The target is a TIGR03085 family protein from Mycobacteriales.

Target sequence: MPWVRSFASLSEFFVHHEDVRRANRLGPRDDLTPALENALWRNVQRGSRFLSRRIDEVGLDIVWRGTQQRITVRTGDPVAELNGSPGELLLYLFGRQAAAQVAVSGPQAAVDAVRNARFGM

Starting minibinder: QKEEKEKEELFEAIMKWFKEFEKDLVLYLRNRFGDKDKGFKLIRILKKIFKSPFKSLKRSYEKGDFNDNSFQIILSKLFDLIRLIFRIAQ

Predicted structure:
């Protein structure tokens, strides 16, 4: 729906706020409401292909940890998987790979490609 | 209904979020400047800077104008002012 789609700016705010929180030595948030977490997930769904565009030769899947929700962001062989909460996935996709608590799994060649890639705008 | 409830919950989360963002920025400045006079002045300016975006966001929601476009405008102005504060802090 239009109002849900129109909150892409929420991603920018989330990431910048997390930059401040991590500078204050705080870890991942544990106080996100379901509404906010769902909004962040929708932004992961919408933005992941663009934010991961610099990955070459391998596929990429993204999984909301503890749920059945999976996105095939890029097809390829081999395929790497990013697994985490919506907020941490979004943070990772925006290039905060060191701070984000995201599991990267799959065949080593795919994992290495993801780890070496530059995510973000 | 269900869509209206979700919109209201998102708005309330964003309002709380502005307050938490302000609080975390205040903490950052206090940690950097301690009890120095410059730190107190910057924190006071920061808190003033947050008043306008907070009022604008609430007003936008009450008028039915709350969308990505209006939110982006509010954020852009806020971040510009925050960047100015940190430049002065240098």
């Amino acid at each position: 729906m239009p109002w849900v789609r129109s909150f892409a700016s929420l991603s920018e705010f989330f990431v910048h706020h997390e930059d401040v929180r991590r500078a204050n030595r705080l870890g991942p948030r544990d106080d996100l409401t379901p509404a906010l977490e769902n909004a962040l997930w929708r932004n992961v769904q919408r933005g992941s292909r663009f934010l991961s565009r610099r990955i070459d030769e391998v596929g990429l899947d993204i999984v909301w940890r503890g749920t059945q929700q999976r996105i095939t962001v890029r097809t390829g062989d081999p395929v790497a998987e990013l697994n985490g909460s919506p907020g941490e996935l979004l943070l990772y996709l925006f290039g905060r790979q060191a701070a984000a608590q995201v599991a990267v799994s799959g065949p080593q060649a795919a994992v290495d490609a993801v780890r070496n890639a530059r995510f973000g705008m | 209904q269900k869509e209206e409830k979700e919109k209201e919950e998102l708005f309330e989360a964003i309002m709380k979020w502005f307050k938490e963002f302000e609080k975390d920025l205040v903490l950052y400045l206090r940690n950097r400047f301690g009890d120095k006079d410059k730190g107190f002045k910057l924190i006071r300016i920061l808190k003033k800077i947050f008043k306008s975006p907070f009022k604008s966001l609430k007003r936008s929601y009450e008028k039915g104008d709350f969308n990505d476009n209006s939110f982006q405008i509010i954020l852009s102005k806020l971040f510009d002012l925050i960047r100015l504060i940190f430049r002065i802090a240098q």

All structures and binding changes here come from a computational model judging predicted interfaces, and none is measured.

## Mutant 1: position 24

D24->F makes a poorer predicted binder. In the binder's first helix, D24 hydrogen bonds to target H17, and makes a backbone hydrogen bond with target N24. The phenylalanine lies against target R21, N24 and L26 but keeps neither bond, and binder W17 also loses its hydrogen bond to H17. The new packing apparently does not cover those losses.

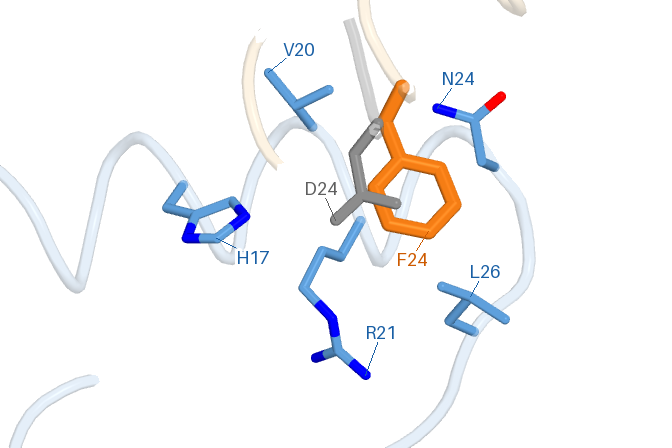
D24->F near target H17, R21, N24 and L26, with the old side chain gray, the new one orange and target residues blue. Throughout, dashed lines are the polar contacts of just the one model drawn; the description keeps to bonds found in a majority of the models.

## Mutant 2: position 71

With F71->Y, predicted affinity decreases. F71, in the binder's third helix, rests on target S9 and L10, while tyrosine keeps only S9. The added hydroxyl may fit badly beside the nonpolar leucine.

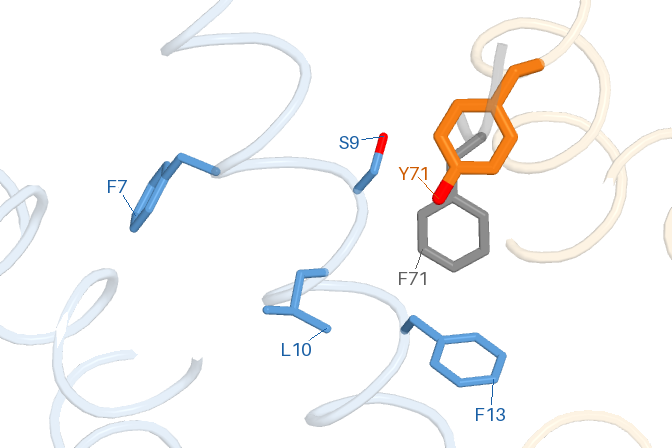
F71->Y beside target F7, S9, L10 and F13.

## Mutant 3: position 68

The D68->Y mutant is predicted to bind more weakly. D68, also in the third helix, touches target S6 and hydrogen bonds to S9. Tyrosine reaches target P2, R5 and S6 and bonds to the backbone there, but gives up S9, and binder F71 leaves target L10. A small polar group seems to suit this spot better than a large ring.

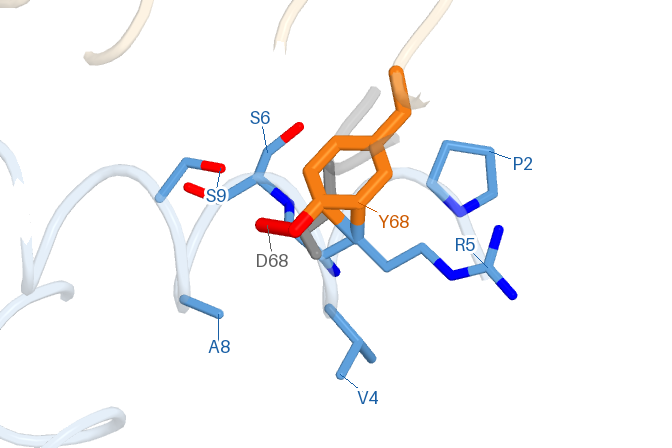
D68->Y near target P2, R5, S6 and S9, with the old binder laid onto the new pose.

## Mutant 4: positions 68 and 72

D68->E/Q72->A lowers predicted affinity. Both original residues contact target S9. The longer glutamate meets target P2 instead, and the alanine only grazes S6 and S9. A looser hold on S9 is a plausible cause, though neither swap can be blamed alone.

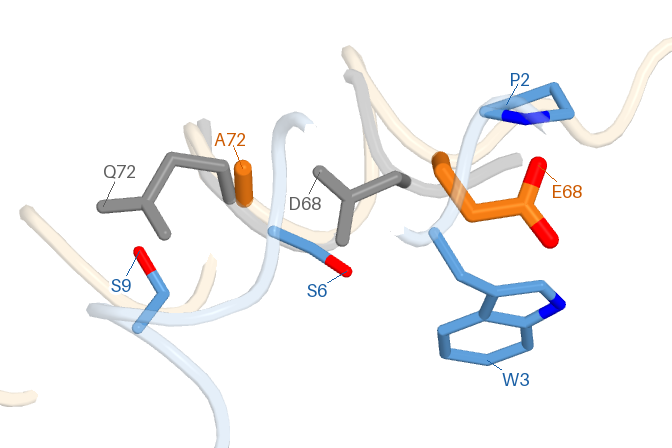
D68->E/Q72->A near target P2, W3, S6 and S9, with the old binder laid onto the new pose.

## Mutant 5: position 21

F21->N is a far poorer predicted binder. The phenylalanine, in the first helix, sits against target F13 and H17. With a small polar asparagine there, the model cannot place the binder reliably, which suggests that this ring helps anchor the interface.

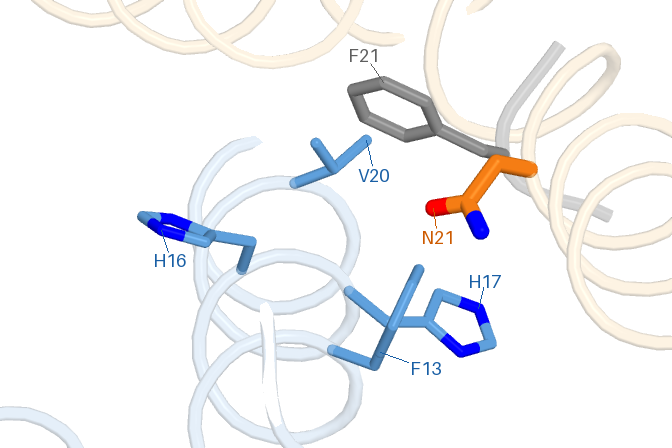
F21->N beside target F13, H16, H17 and V20.

## Mutant 6: positions 9 and 17

E9->A/W17->E is predicted to bind more tightly and becomes the parent. Binder position 9 only brushes target A35, before and after. The bulky W17 covers target L10, F13, F14, H17 and L36 and hydrogen bonds to H17. Glutamate keeps F13 and L36 and adds a salt bridge to target R29. That charge pair is a tempting explanation, but the two swaps are not tested separately.

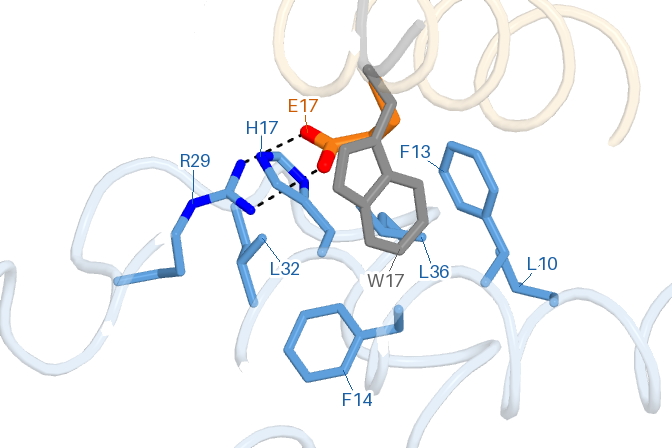
W17->E among target L10, F13, F14, H17, R29 and L36.

## Mutant 7: position 24

Predicted affinity increases with D24->Y, and the swap is carried forward. Tyrosine gives up the aspartate's hydrogen bond to target H17, but stays against R21, reaches L26 and retains the backbone hydrogen bond with N24. Elsewhere, binder D68 and F71 gain contact with target S9.

Phenylalanine reached similar neighbors here but lost the N24 bond, which may explain the difference. It was also tried while the binder still had W17, so the hydroxyl cannot simply take the credit.

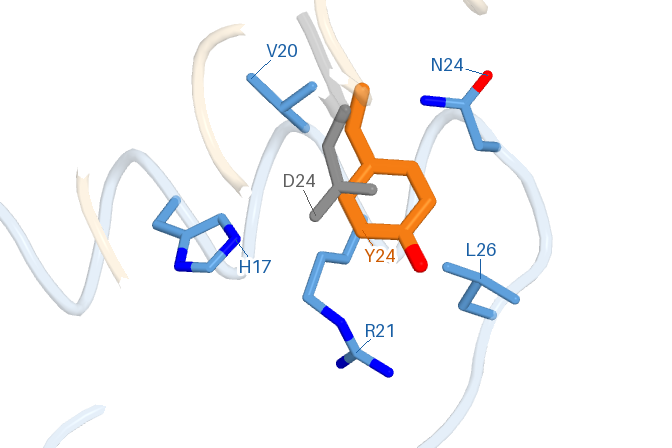
D24->Y beside target H17, R21, N24 and L26.

## Mutant 8: position 68

D68->E sharply decreases predicted affinity. In this parent, D68 nestles against target S6 and F7, hydrogen bonding to S9 and to the backbone of A8 and S9. Glutamate merely skims P2 and S6, and binder F71 loses target L10 and F13. The charge is unchanged, so length is the likely problem: aspartate seems to hold its carboxylate just where the target's helix begins.

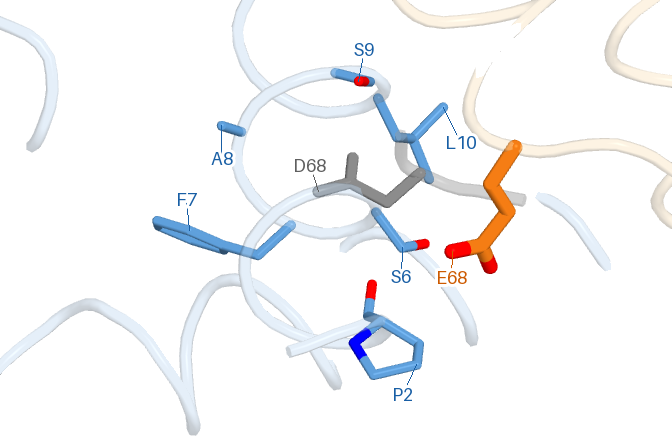
D68->E near target S6, F7, A8 and S9.

## Mutant 9: position 71

The model predicts much weaker binding for F71->H. The phenylalanine now fits among target F7, S9, L10 and F13, whereas histidine makes no lasting contact. Binder D68 and L75 also lose interactions with target S9. A smaller, more polar ring appears unable to hold this largely hydrophobic patch.

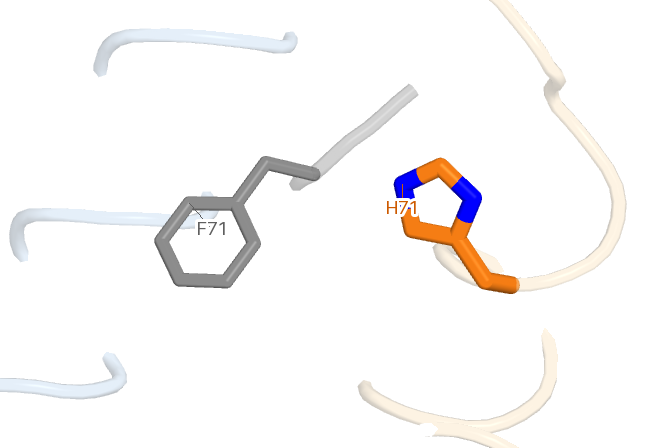
F71->H, with the old binder laid onto the new pose.

## Mutant 10: position 17

E17->D gives a better predicted binder, which takes over as the parent. Both acids touch target F13 and form a salt bridge with R29. Aspartate drops the contact with target L36 and rests against H17 instead of hydrogen bonding to it. The contacts do not clearly explain the gain, though a shorter side chain may hold the same charge pair with less flexibility to lose.

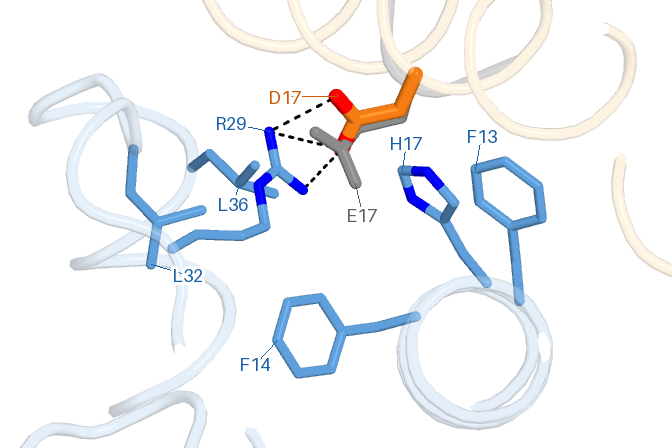
E17->D near target F13, H17, R29 and L36.

## Mutant 11: position 10

L10->Q is predicted to bind far more weakly. This first-helix leucine sits in a nonpolar cluster of target F7, A35, L36 and A39. Glutamine instead meets target M1, P2 and W3, hydrogen bonding to the M1 backbone, while binder A13 and I14 lose hydrophobic contacts. A polar amide is probably a poor substitute in that cluster.

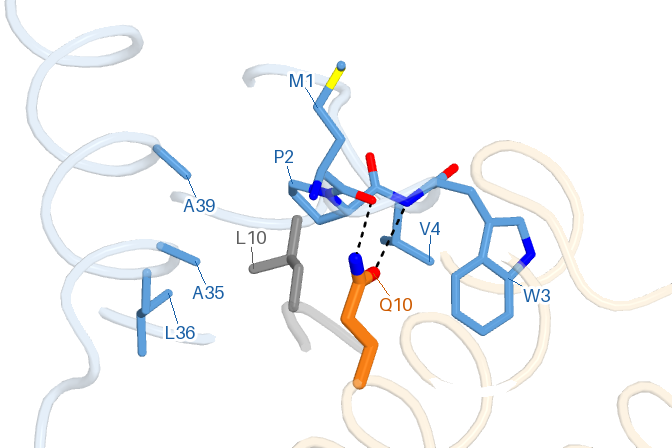
L10->Q with target M1, P2, W3, A35, L36 and A39.

## Mutant 12: position 17

Swapping D17->L reduces predicted affinity. Leucine keeps target F13 and H17, adds L36 and makes a backbone hydrogen bond with H17, but cannot pair with R29. Binder E20 picks up that salt bridge, evidently without making up the difference. Together with the tryptophan and glutamate versions, this suggests that an acid at 17 matters more than extra hydrophobic surface.

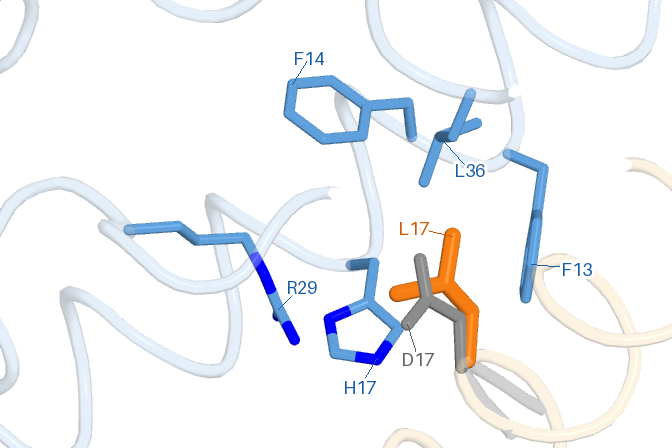
D17->L near target F13, H17, R29 and L36.

## Mutant 13: positions 27 and 31

L27->Q/N31->Q makes a much poorer predicted binder. Late in the first helix, L27 leans on target N24, and glutamine replaces that packing with a hydrogen bond. Position 31 hardly reaches the target in either form. At the other end of the interface, binder I14, F66 and D68 all lose target F7. The local changes do not explain this, and either swap could be responsible.

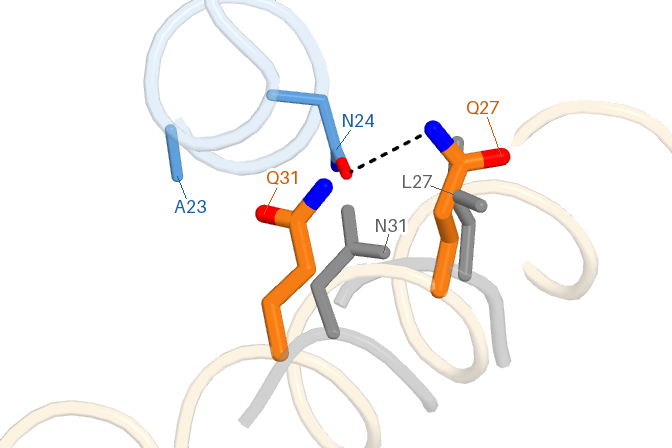
L27->Q/N31->Q beside target A23 and N24.

## Mutant 14: position 67

Predicted affinity falls steeply with N67->D. This binder loop residue only grazes target F7, and aspartate has no stable contact. Yet binder A13, I14 and Y24 lose target L36, F7 and R21, respectively. A new negative charge beside binder D68 might disturb the loop, but the direct contacts offer little explanation.

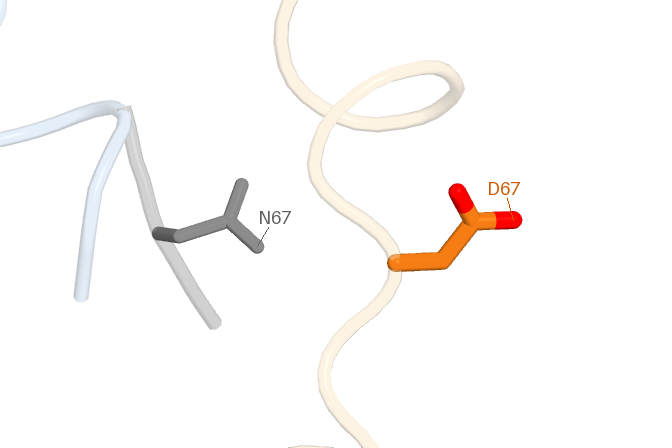
N67->D, with the old binder laid onto the new pose.

## Mutant 15: positions 71 and 75

The double swap F71->L/L75->F is a poorer predicted binder. It effectively moves the ring one turn along the third helix. F75 touches target S9 and F13, as L75 did, but L71 barely reaches S9 and loses F7 and F13. The relocated ring does not seem to replace the one beside target F7.

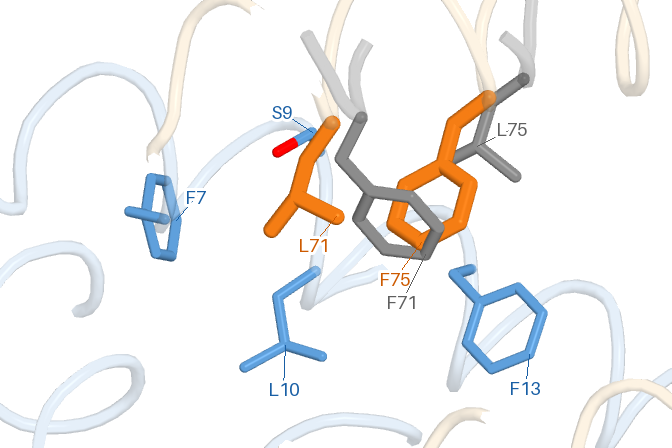
F71->L/L75->F beside target F7, S9, L10 and F13.

## Mutant 16: position 71

F71->T is predicted to bind much more weakly. The short, polar threonine keeps none of the ring's contacts with target F7, S9 and F13. Binder I14 and F66 lose F7 too, hinting that F71 helps organize the surrounding cluster.

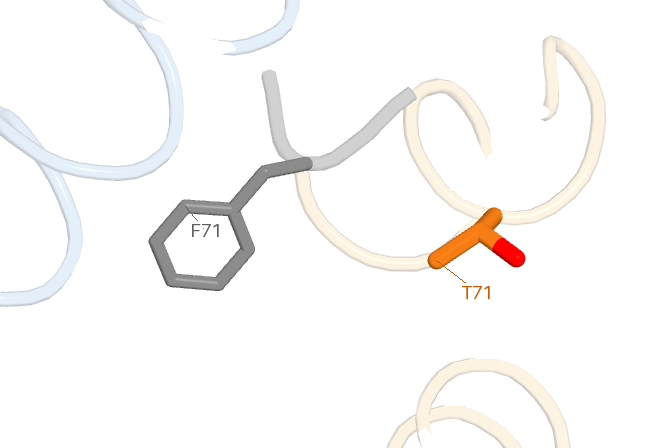
F71->T, with the old binder laid onto the new pose.

## Mutant 17: position 71

F71->L alone brings a large decrease in predicted affinity. Leucine touches target S9 but misses F7 and F13, so hydrophobicity without the ring's size and shape appears insufficient. The loss was milder with L75->F alongside it, suggesting that a ring at 75 partly compensates when the one at 71 is gone.

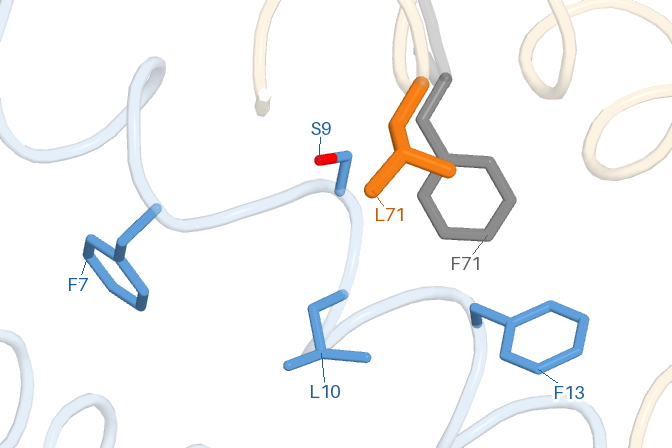
F71->L beside target F7, S9, L10 and F13.

## Mutant 18: position 6

With E6->D, the design is a far poorer predicted binder. Early in the first helix, E6 forms a salt bridge with target R42. Aspartate loses it and only brushes target A35. The binder shifts, with I14 and F66 leaving target F7. Here the acid probably needs glutamate's full reach.

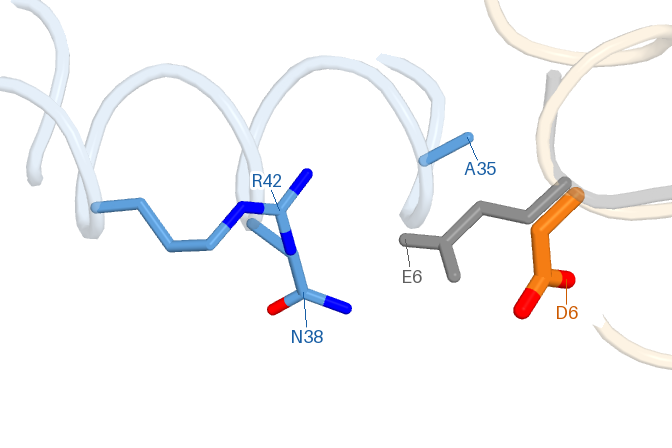
E6->D near target A35, N38 and R42.

## What this target wants

The best design is mutant 10, which carries E9->A/W17->D/D24->Y. It has a confidently modelled interface and is predicted to bind far more tightly than the starting design.

Final sequence: QKEEKEKEALFEAIMKDFKEFEKYLVLYLRNRFGDKDKGFKLIRILKKIFKSPFKSLKRSYEKGDFNDNSFQIILSKLFDLIRLIFRIAQ

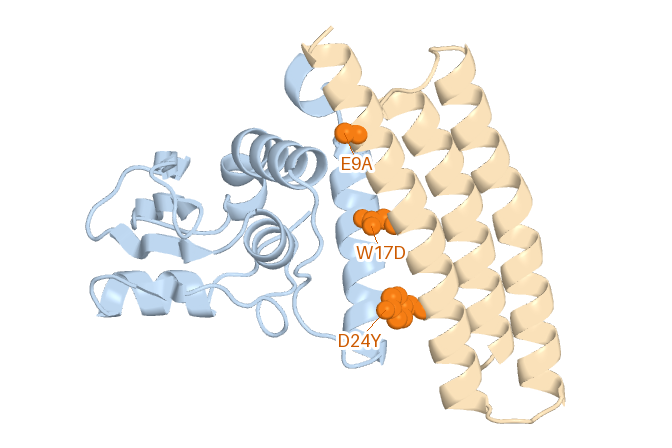
The final complex, with the target pale blue, the binder pale orange and side chains that differ from the start as orange spheres.

The predictions favor a hydrophobic center: binder L10 against target F7, A35, L36 and A39, F21 against target F13 and H17, and F71 against target F7, S9 and F13. Polar replacements fare badly at all three, and at 71 even tyrosine and leucine fall short of phenylalanine.

Around that center, they favor acids of particular lengths: glutamate at binder position 6 to reach target R42, aspartate at 17 to pair with target R29, and aspartate at 68 to hydrogen bond with target A8 and S9. Tyrosine is preferred at binder position 24, against target R21, N24 and L26, while the contribution of binder A9 remains unknown.

The predictions argue against trading the acids at 17 and 68 for bulk, adding a negative charge at 67, or placing glutamines at both 27 and 31. Keeping a charge is no guarantee either, since the same glutamate-to-aspartate swap raises predicted affinity at 17 and sharply lowers it at 6.